# Antibody Fv variants against a Pseudomonas Cache domain protein

The target was a Cache domain-containing protein from Pseudomonas, possibly a single domain of it. Its binding site combined a helical face with neighbouring loops rich in charged residues.

Target sequence: MQGDVQAAECFMFDTLQRDQRFELFYLVDRTGTQISENIGLEKDSASPNCKGRNWVQRPWFREVAEHLTSHITPAYRSSATDAFCITVSVPIFAANGQLHRVLAADVRLSALV

Starting antibody Fv: VH: QVQLQESGPGLVKPSETLSLTCTVSGFSIDNEDLHWVRQAPGKGLEWLGVIQPGGSAQYNTPFTSRLTISVDTSKNQFSLKLSSVTAADTAVYYCAREINRAFYHWGQGTLVTVSS VL: EIVLTQSPDFQSVTPKEKVTITCRASQSVFFFLHWYQQKPDQSPKLLIKHYRVTMEGIPSRFSGSGSGTDFTLTINSLEAEDAATYYCQQTSNDPLTFGQGTKLEIK

Modelled complex:
């Protein structure tokens, strides 16, 4: 489990380096609990520890968990960066087809202009 | 405001147990990875161990038989006990808070001298 | 255990010059490599996490680069306040380890 999450974090970090539109990646389990660190390239002004927090009520998780398809939020203020962003989220399925995890990424609105 | 502060005796006799406490403010230790690091005078940094949420601890290999790290959530404190100390255990001891696998916040450090 | 070897151990540097400090890991640490600054009689301070992500409040003259096993801390225009000992740290594998340190002094 821990090495599996570390491999995902490496993928997130590599993706951030290749695509500058993304500001932050994070991974949650099927219950909405964050199992990865917040992975980002920007300087931290205050870096709350988000690993272990539950995000079940957030649209980027709830919509993916309910519909089993990707989701894009309206603009909102990020609790991690305190900047306006959108969140793109996608389901990750287990071999048996059940929801295993949700991968989320924040895109800062200034990057979309 | 996040703060970590080490406390404990500055002098410990050989063969006895070194005992330190890190008092934390500005966050709750319940869901944190909390570390001890030491630095012998004029030397580099040496990782001692970590206590993880739920009270599980991991120790650096040379210390597995002598080191205990524990937490007291009611006091927002975590502690280090190092048994059977020698002069080689003389060092500045730091507590530290891990976020994103890096040590974001460090205590000021406390010197412990092992001497008869 | 992953050994981190820093180079140089010590450097005396003229202000305004560029300083490069390297950290080589005995095996890949992926991006889990961090840099700390320690001034005399002070605790370490996190400068850069994940080899390249500069922390808030750290001057822009500090930067990090590298990959897997070979990492570099760069100070583009040295200031007198940068005189300190610098440590790299890996958190990819237990036990967590630090480099032996690089001491910078001002000429």

The helical face ran from Gln2 to Gln17, and the loop region from Glu37 to Arg53. Binder residues carry H: or L: for the heavy or light chain, while target residues have no prefix. Numbering is sequential along each chain. All structures and binding effects here, however plausible, were computed rather than measured.

## CDR-H3 beside the target loops

The predicted binding verdict on H:Tyr104→Glu was worse than the starting design. The tyrosine had hydrogen-bonded to Asp44, and the mutant could not be placed reliably on the target. Losing the ring and bringing a negative charge near Asp44 may both have hurt. The start remained the running best.

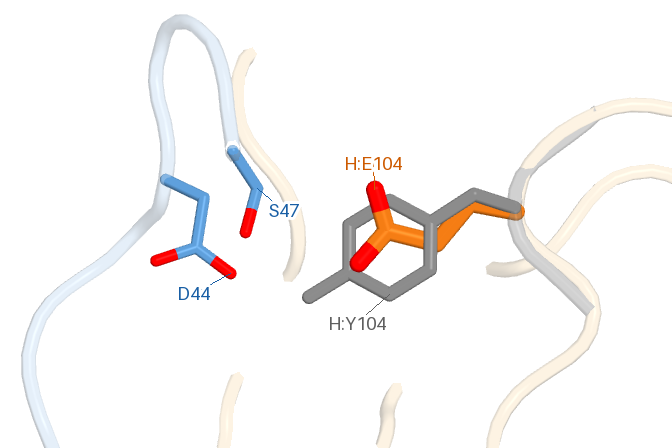
H:Tyr104→Glu laid onto the earlier pose, with the old side chain gray, the new one orange, and target Asp44 and Ser47 blue. Each close-up shows one of several predicted models, with close polar atoms joined by dashes; the text counts only contacts that most of the models share.

## Light-chain aromatics on the helical face

The binder was changed by L:Phe30→Leu and L:Tyr51→His together, and predicted binding was impaired. L:Phe30 had rested against Cys10, while L:Tyr51 had lain against Phe13 and hydrogen-bonded to Gln17. The mutant's position was uncertain. Smaller side chains may have covered the helix less well, but neither replacement could be blamed alone, and both were dropped.

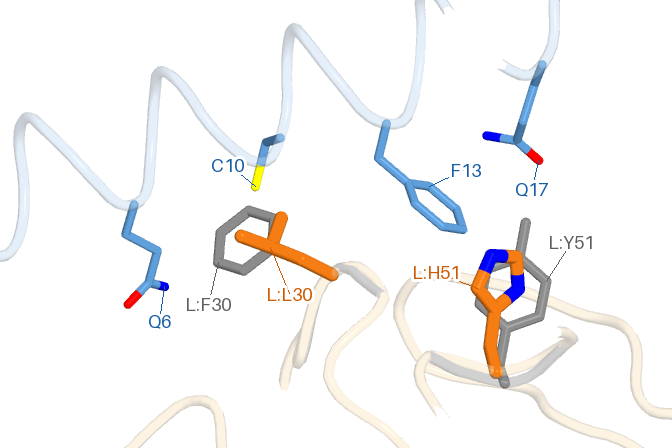
L:Phe30→Leu and L:Tyr51→His laid onto the earlier pose, with target Gln6, Cys10, Phe13 and Gln17.

Computed against the running best, L:Phe32→Tyr was positive for binding. The ring still met Gln6, and a new hydrogen bond to Glu9 suggested that the added hydroxyl suited this acidic neighbour. The binder also shifted: H:Arg101 moved its salt bridge from Glu9 to Glu37, lost its hydrogen bond to Gln6 and approached the like-charged Lys51. L:Phe30 gained contact with Gln6, and H:Tyr104 lost its bond to Asp44. This mutant became the running best.

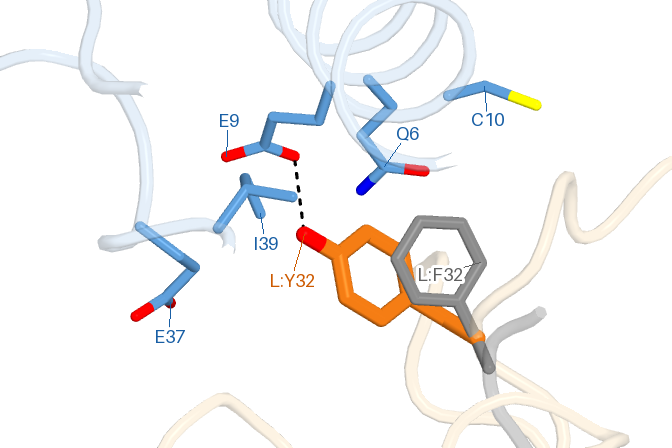
L:Phe32→Tyr with target Gln6, Glu9, Cys10, Glu37 and Ile39.

## CDR-H1 and CDR-L1

For H:Asn31→Asp, the predicted verdict was steady binding. The asparagine had only grazed Asn49, and the aspartate made no lasting contact, so there was probably little to lose. The asparagine stayed.

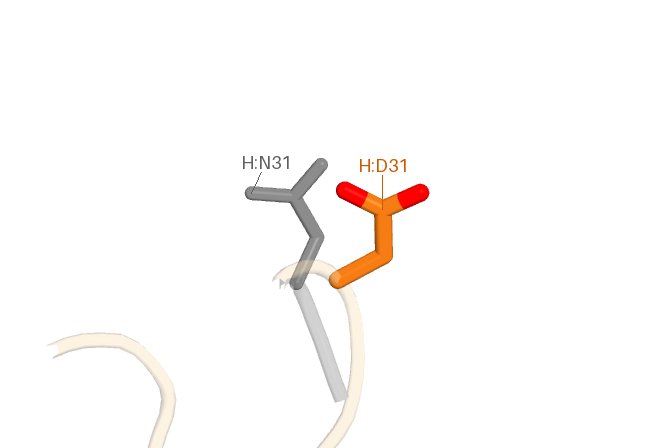
H:Asn31→Asp, with the old binder laid onto the new pose and no target residue close enough to draw.

The replacement L:Phe31→Tyr was followed by a large impairment of predicted binding. The phenylalanine had nestled among Glu9, Cys10 and Phe13, and no dependable arrangement emerged for the mutant. This spot may have lacked room or a partner for the same hydroxyl that had helped one position along. The replacement was discarded.

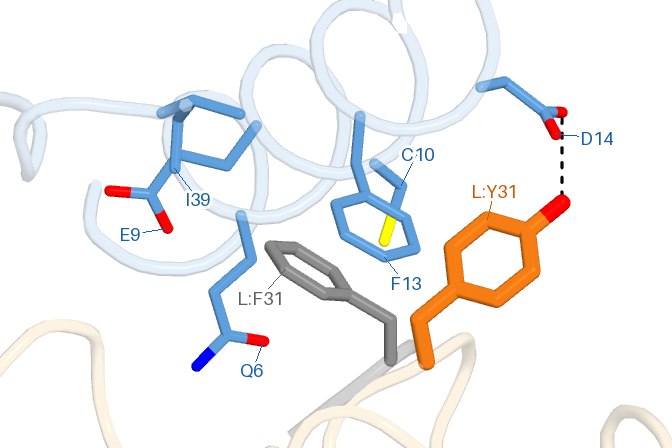
L:Phe31→Tyr with target Gln6, Glu9, Cys10, Phe13, Asp14 and Ile39.

Compared with the running best, L:Phe31→Trp was computed to be strongly negative for binding. Again, the fit against Glu9, Cys10 and Phe13 gave way to an uncertain placement. Tyrosine and tryptophan are both larger than phenylalanine and both carry a polar group, which suggested a snug, nonpolar site. L:Phe31 was retained.

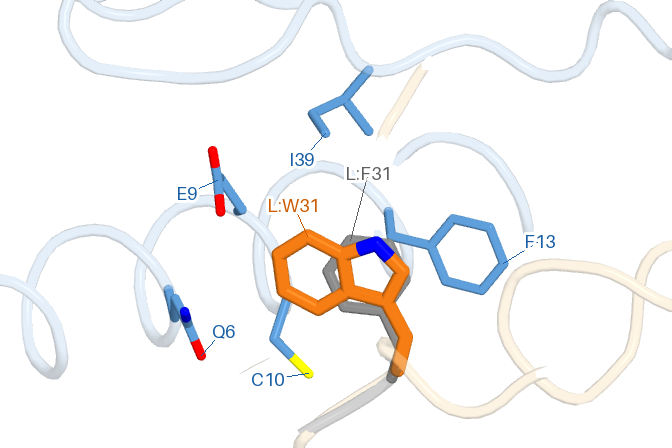
L:Phe31→Trp laid onto the earlier pose, with target Gln6, Glu9, Cys10, Phe13 and Ile39.

## The rim along the target loops

The verdict on L:Glu56→Ser was that modelled binding held steady. The glutamate had sat near the like-charged Asp44, whereas serine had no consistent contact. Any repulsion it relieved was apparently minor, and the replacement was not kept.

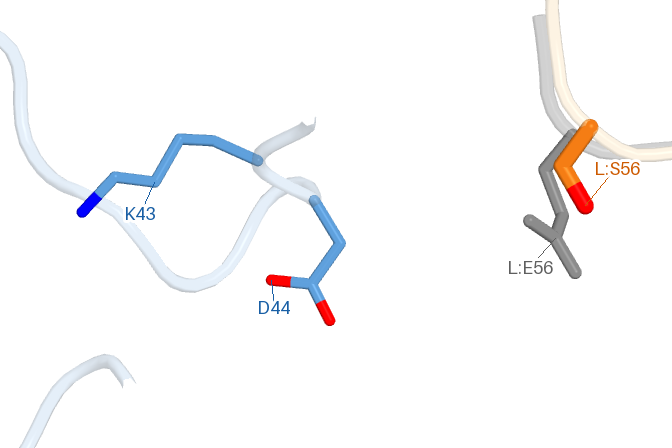
L:Glu56→Ser with target Lys43 and Asp44.

CDR-H3 was changed by H:His105→Thr, with no net effect on predicted binding. Neither residue engaged the target persistently, which probably explained the indifference. The running best was unchanged.

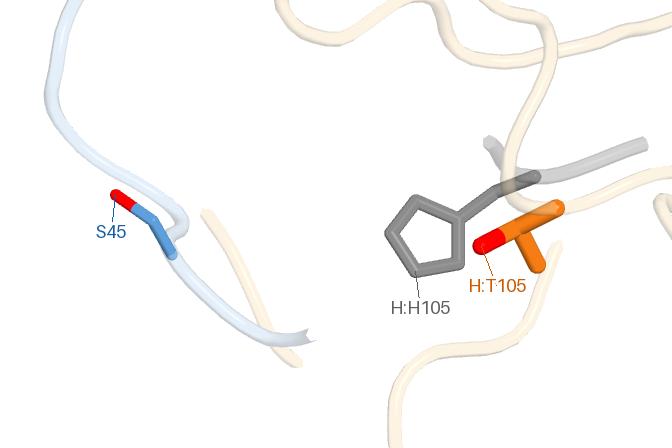
H:His105→Thr with target Ser45.

The computed outcome of H:Asn31→Leu against the running best was flat. Leucine brushed Asn49 just as asparagine had, and was not adopted. With amide, acidic and hydrophobic side chains faring alike, this CDR-H1 position seemed to contribute little in this pose.

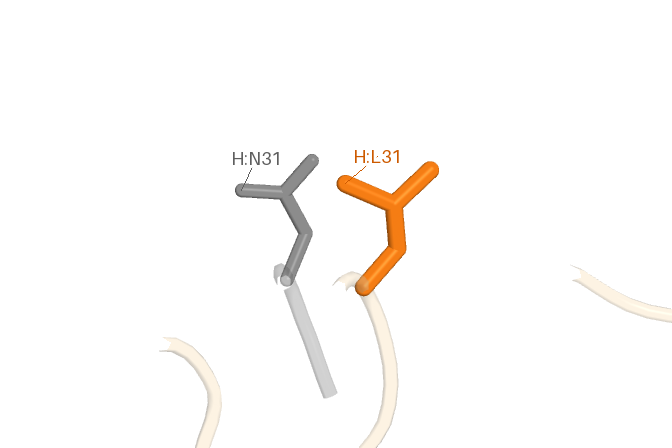
H:Asn31→Leu, with no target residue near enough to draw.

## CDR-L2 between helix and loop

For L:Arg52→Lys with L:Met55→Leu, the predicted verdict was improved binding. Lysine kept the arginine's contact with Phe13 and added a hydrogen bond to Gln17. Methionine had skimmed Lys43, and leucine lightly met both Lys43 and Asp44. As the binder shifted, hydrogen bonds formed from H:Glu32 to Asn49 and from L:Tyr51 to Gln17. Meanwhile, H:Arg101 lost its salt bridge to Glu37, and L:Phe30 left Gln6 and Ala7.

Better engagement of Gln17 was a plausible cause, although the effects of the two replacements could not be separated. Both entered the running best.

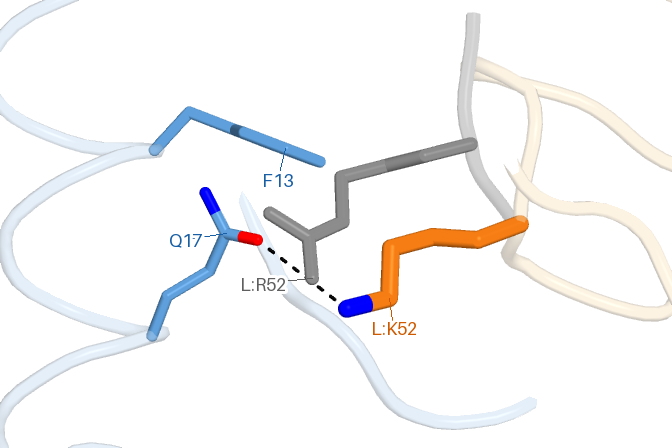
L:Arg52→Lys with target Phe13 and Gln17.

The binder was changed by L:Thr54→Asp, and an enhancement of predicted binding followed. Threonine had hardly reached Lys43. Aspartate lay against it and formed a backbone-to-backbone hydrogen bond with Asp44, while L:Lys52 settled against Gln17. The short acidic side chain may have suited the nearby lysine's charge or favored a loop shape that let the backbones pair. It was carried forward.

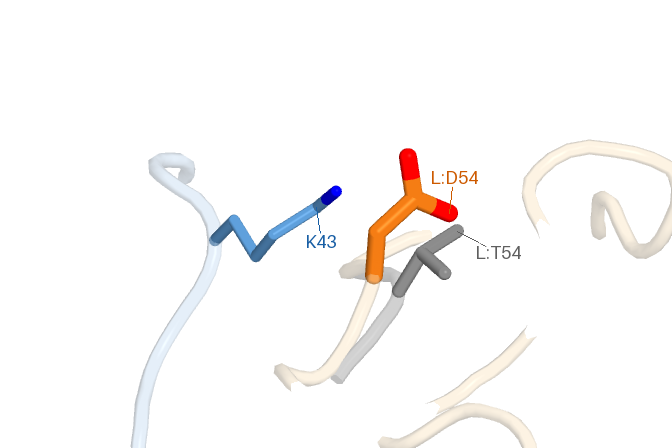
L:Thr54→Asp with target Lys43.

Computed against the running best, L:Tyr51→Phe was flat for binding. The ring stayed on Phe13, while the hydrogen bond to Gln17 disappeared with the hydroxyl. The ring therefore seemed to be the useful part, perhaps because L:Lys52 also bonded to Gln17. Tyrosine was retained.

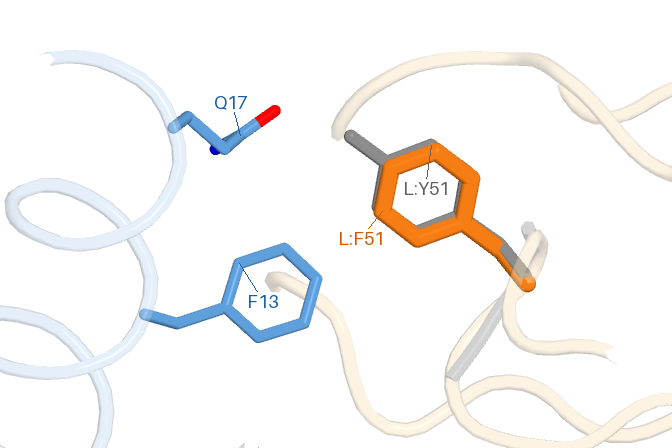
L:Tyr51→Phe with target Phe13 and Gln17.

## The target loop from Glu37 to Ala46

The predicted verdict on H:Asn100→Arg with L:Lys49→His was greatly worsened binding. In CDR-H3, H:Asn100 had hydrogen-bonded to Glu37 through both backbone and side chain, and also to the backbone of Asn38. The framework residue L:Lys49 had lain against Asp44 in a salt bridge.

The mutant yielded no trustworthy model of the complex. Arginine may have been too long for the asparagine's bonds, and histidine, shorter and mostly neutral, was probably a poor substitute for lysine. Either or both could have caused the loss, and neither was kept.

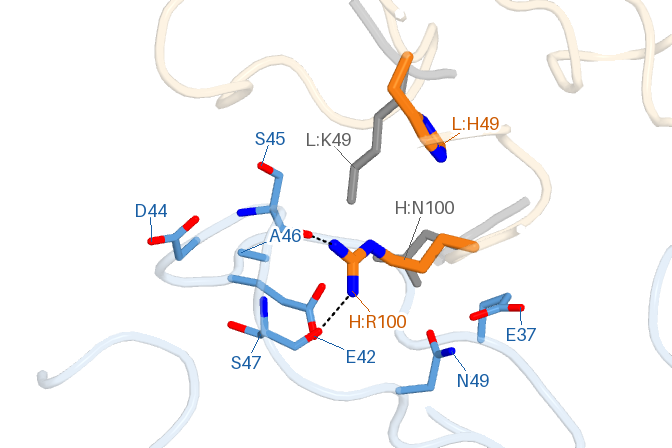
H:Asn100→Arg and L:Lys49→His with target residues including Glu37, Glu42, Asp44 and Asn49.

Changing the binder by L:Asp54→Leu severely impaired predicted binding. Leucine made only glancing contact with Lys43 and lost the backbone pairing with Asp44. Farther away, H:Asn31 and H:Asn100 lost their hydrogen bonds to the backbones of Lys51 and Asn38, respectively. Since neither threonine nor leucine supported the pairing, this backbone bond appeared to depend on the side chain. Aspartate stayed.

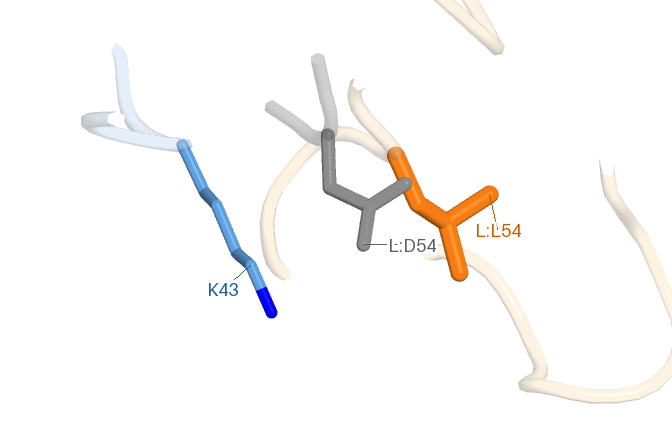
L:Asp54→Leu with target Lys43.

Against the running best, the computed outcome of H:Tyr104→Ile was strongly negative for binding. The tyrosine had by now rested on Ala46, while isoleucine found no stable contact. Also lost were the bond from H:Asn31 to the Lys51 backbone, the packing of L:Lys52 against Gln17, and the pairing of L:Asp54 with Asp44. Together with the glutamate result, this suggested that the tyrosine helped seat the whole binder. It was retained.

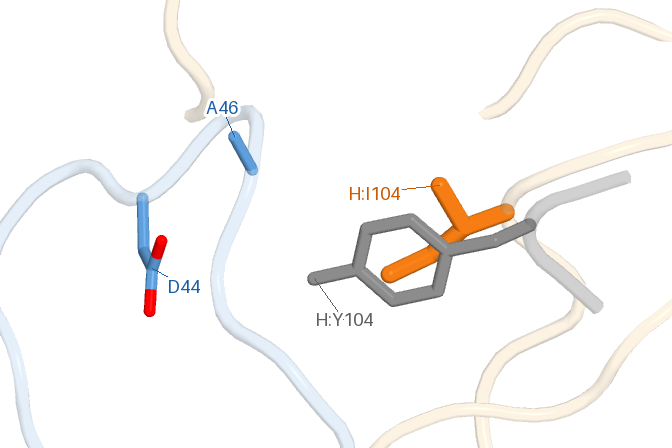
H:Tyr104→Ile with target Asp44 and Ala46.

## The whole interface

The best design combined L:Phe32→Tyr, L:Arg52→Lys, L:Thr54→Asp and L:Met55→Leu. It was predicted to bind far better than the start, and its interface was modelled with confidence.

Final sequence: VH: QVQLQESGPGLVKPSETLSLTCTVSGFSIDNEDLHWVRQAPGKGLEWLGVIQPGGSAQYNTPFTSRLTISVDTSKNQFSLKLSSVTAADTAVYYCAREINRAFYHWGQGTLVTVSS VL: EIVLTQSPDFQSVTPKEKVTITCRASQSVFFYLHWYQQKPDQSPKLLIKHYKVDLEGIPSRFSGSGSGTDFTLTINSLEAEDAATYYCQQTSNDPLTFGQGTKLEIK

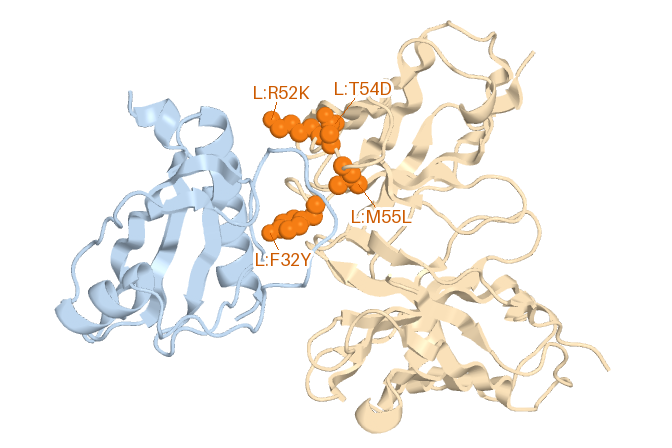
The final complex, with the target pale blue, the binder pale orange and side chains that differ from the start as orange spheres.

On the helical face, the predictions favored closely fitted aromatics: phenylalanine at L:31 against Glu9, Cys10, Phe13 and Ile39, tyrosine at L:32 to reach Glu9, and tyrosine or phenylalanine at L:51 on Phe13. Lysine at L:52, bonded to Gln17, was favored in combination with leucine at L:55. L:Phe30, L:His50 and H:Arg101 also met this face, though none was varied alone.

Along the loops, the predictions favored aspartate at L:54 beside Lys43 and tyrosine at H:104 on Ala46. They also supported keeping H:Asn100 and L:Lys49, tested only as a pair, as polar partners for Glu37 and Asp44. They argued against larger rings at L:31, leucine at L:54, glutamate or isoleucine at H:104, and shrinking L:30 and L:51 together. The replacements tried at H:31, H:105 and L:56 made little predicted difference.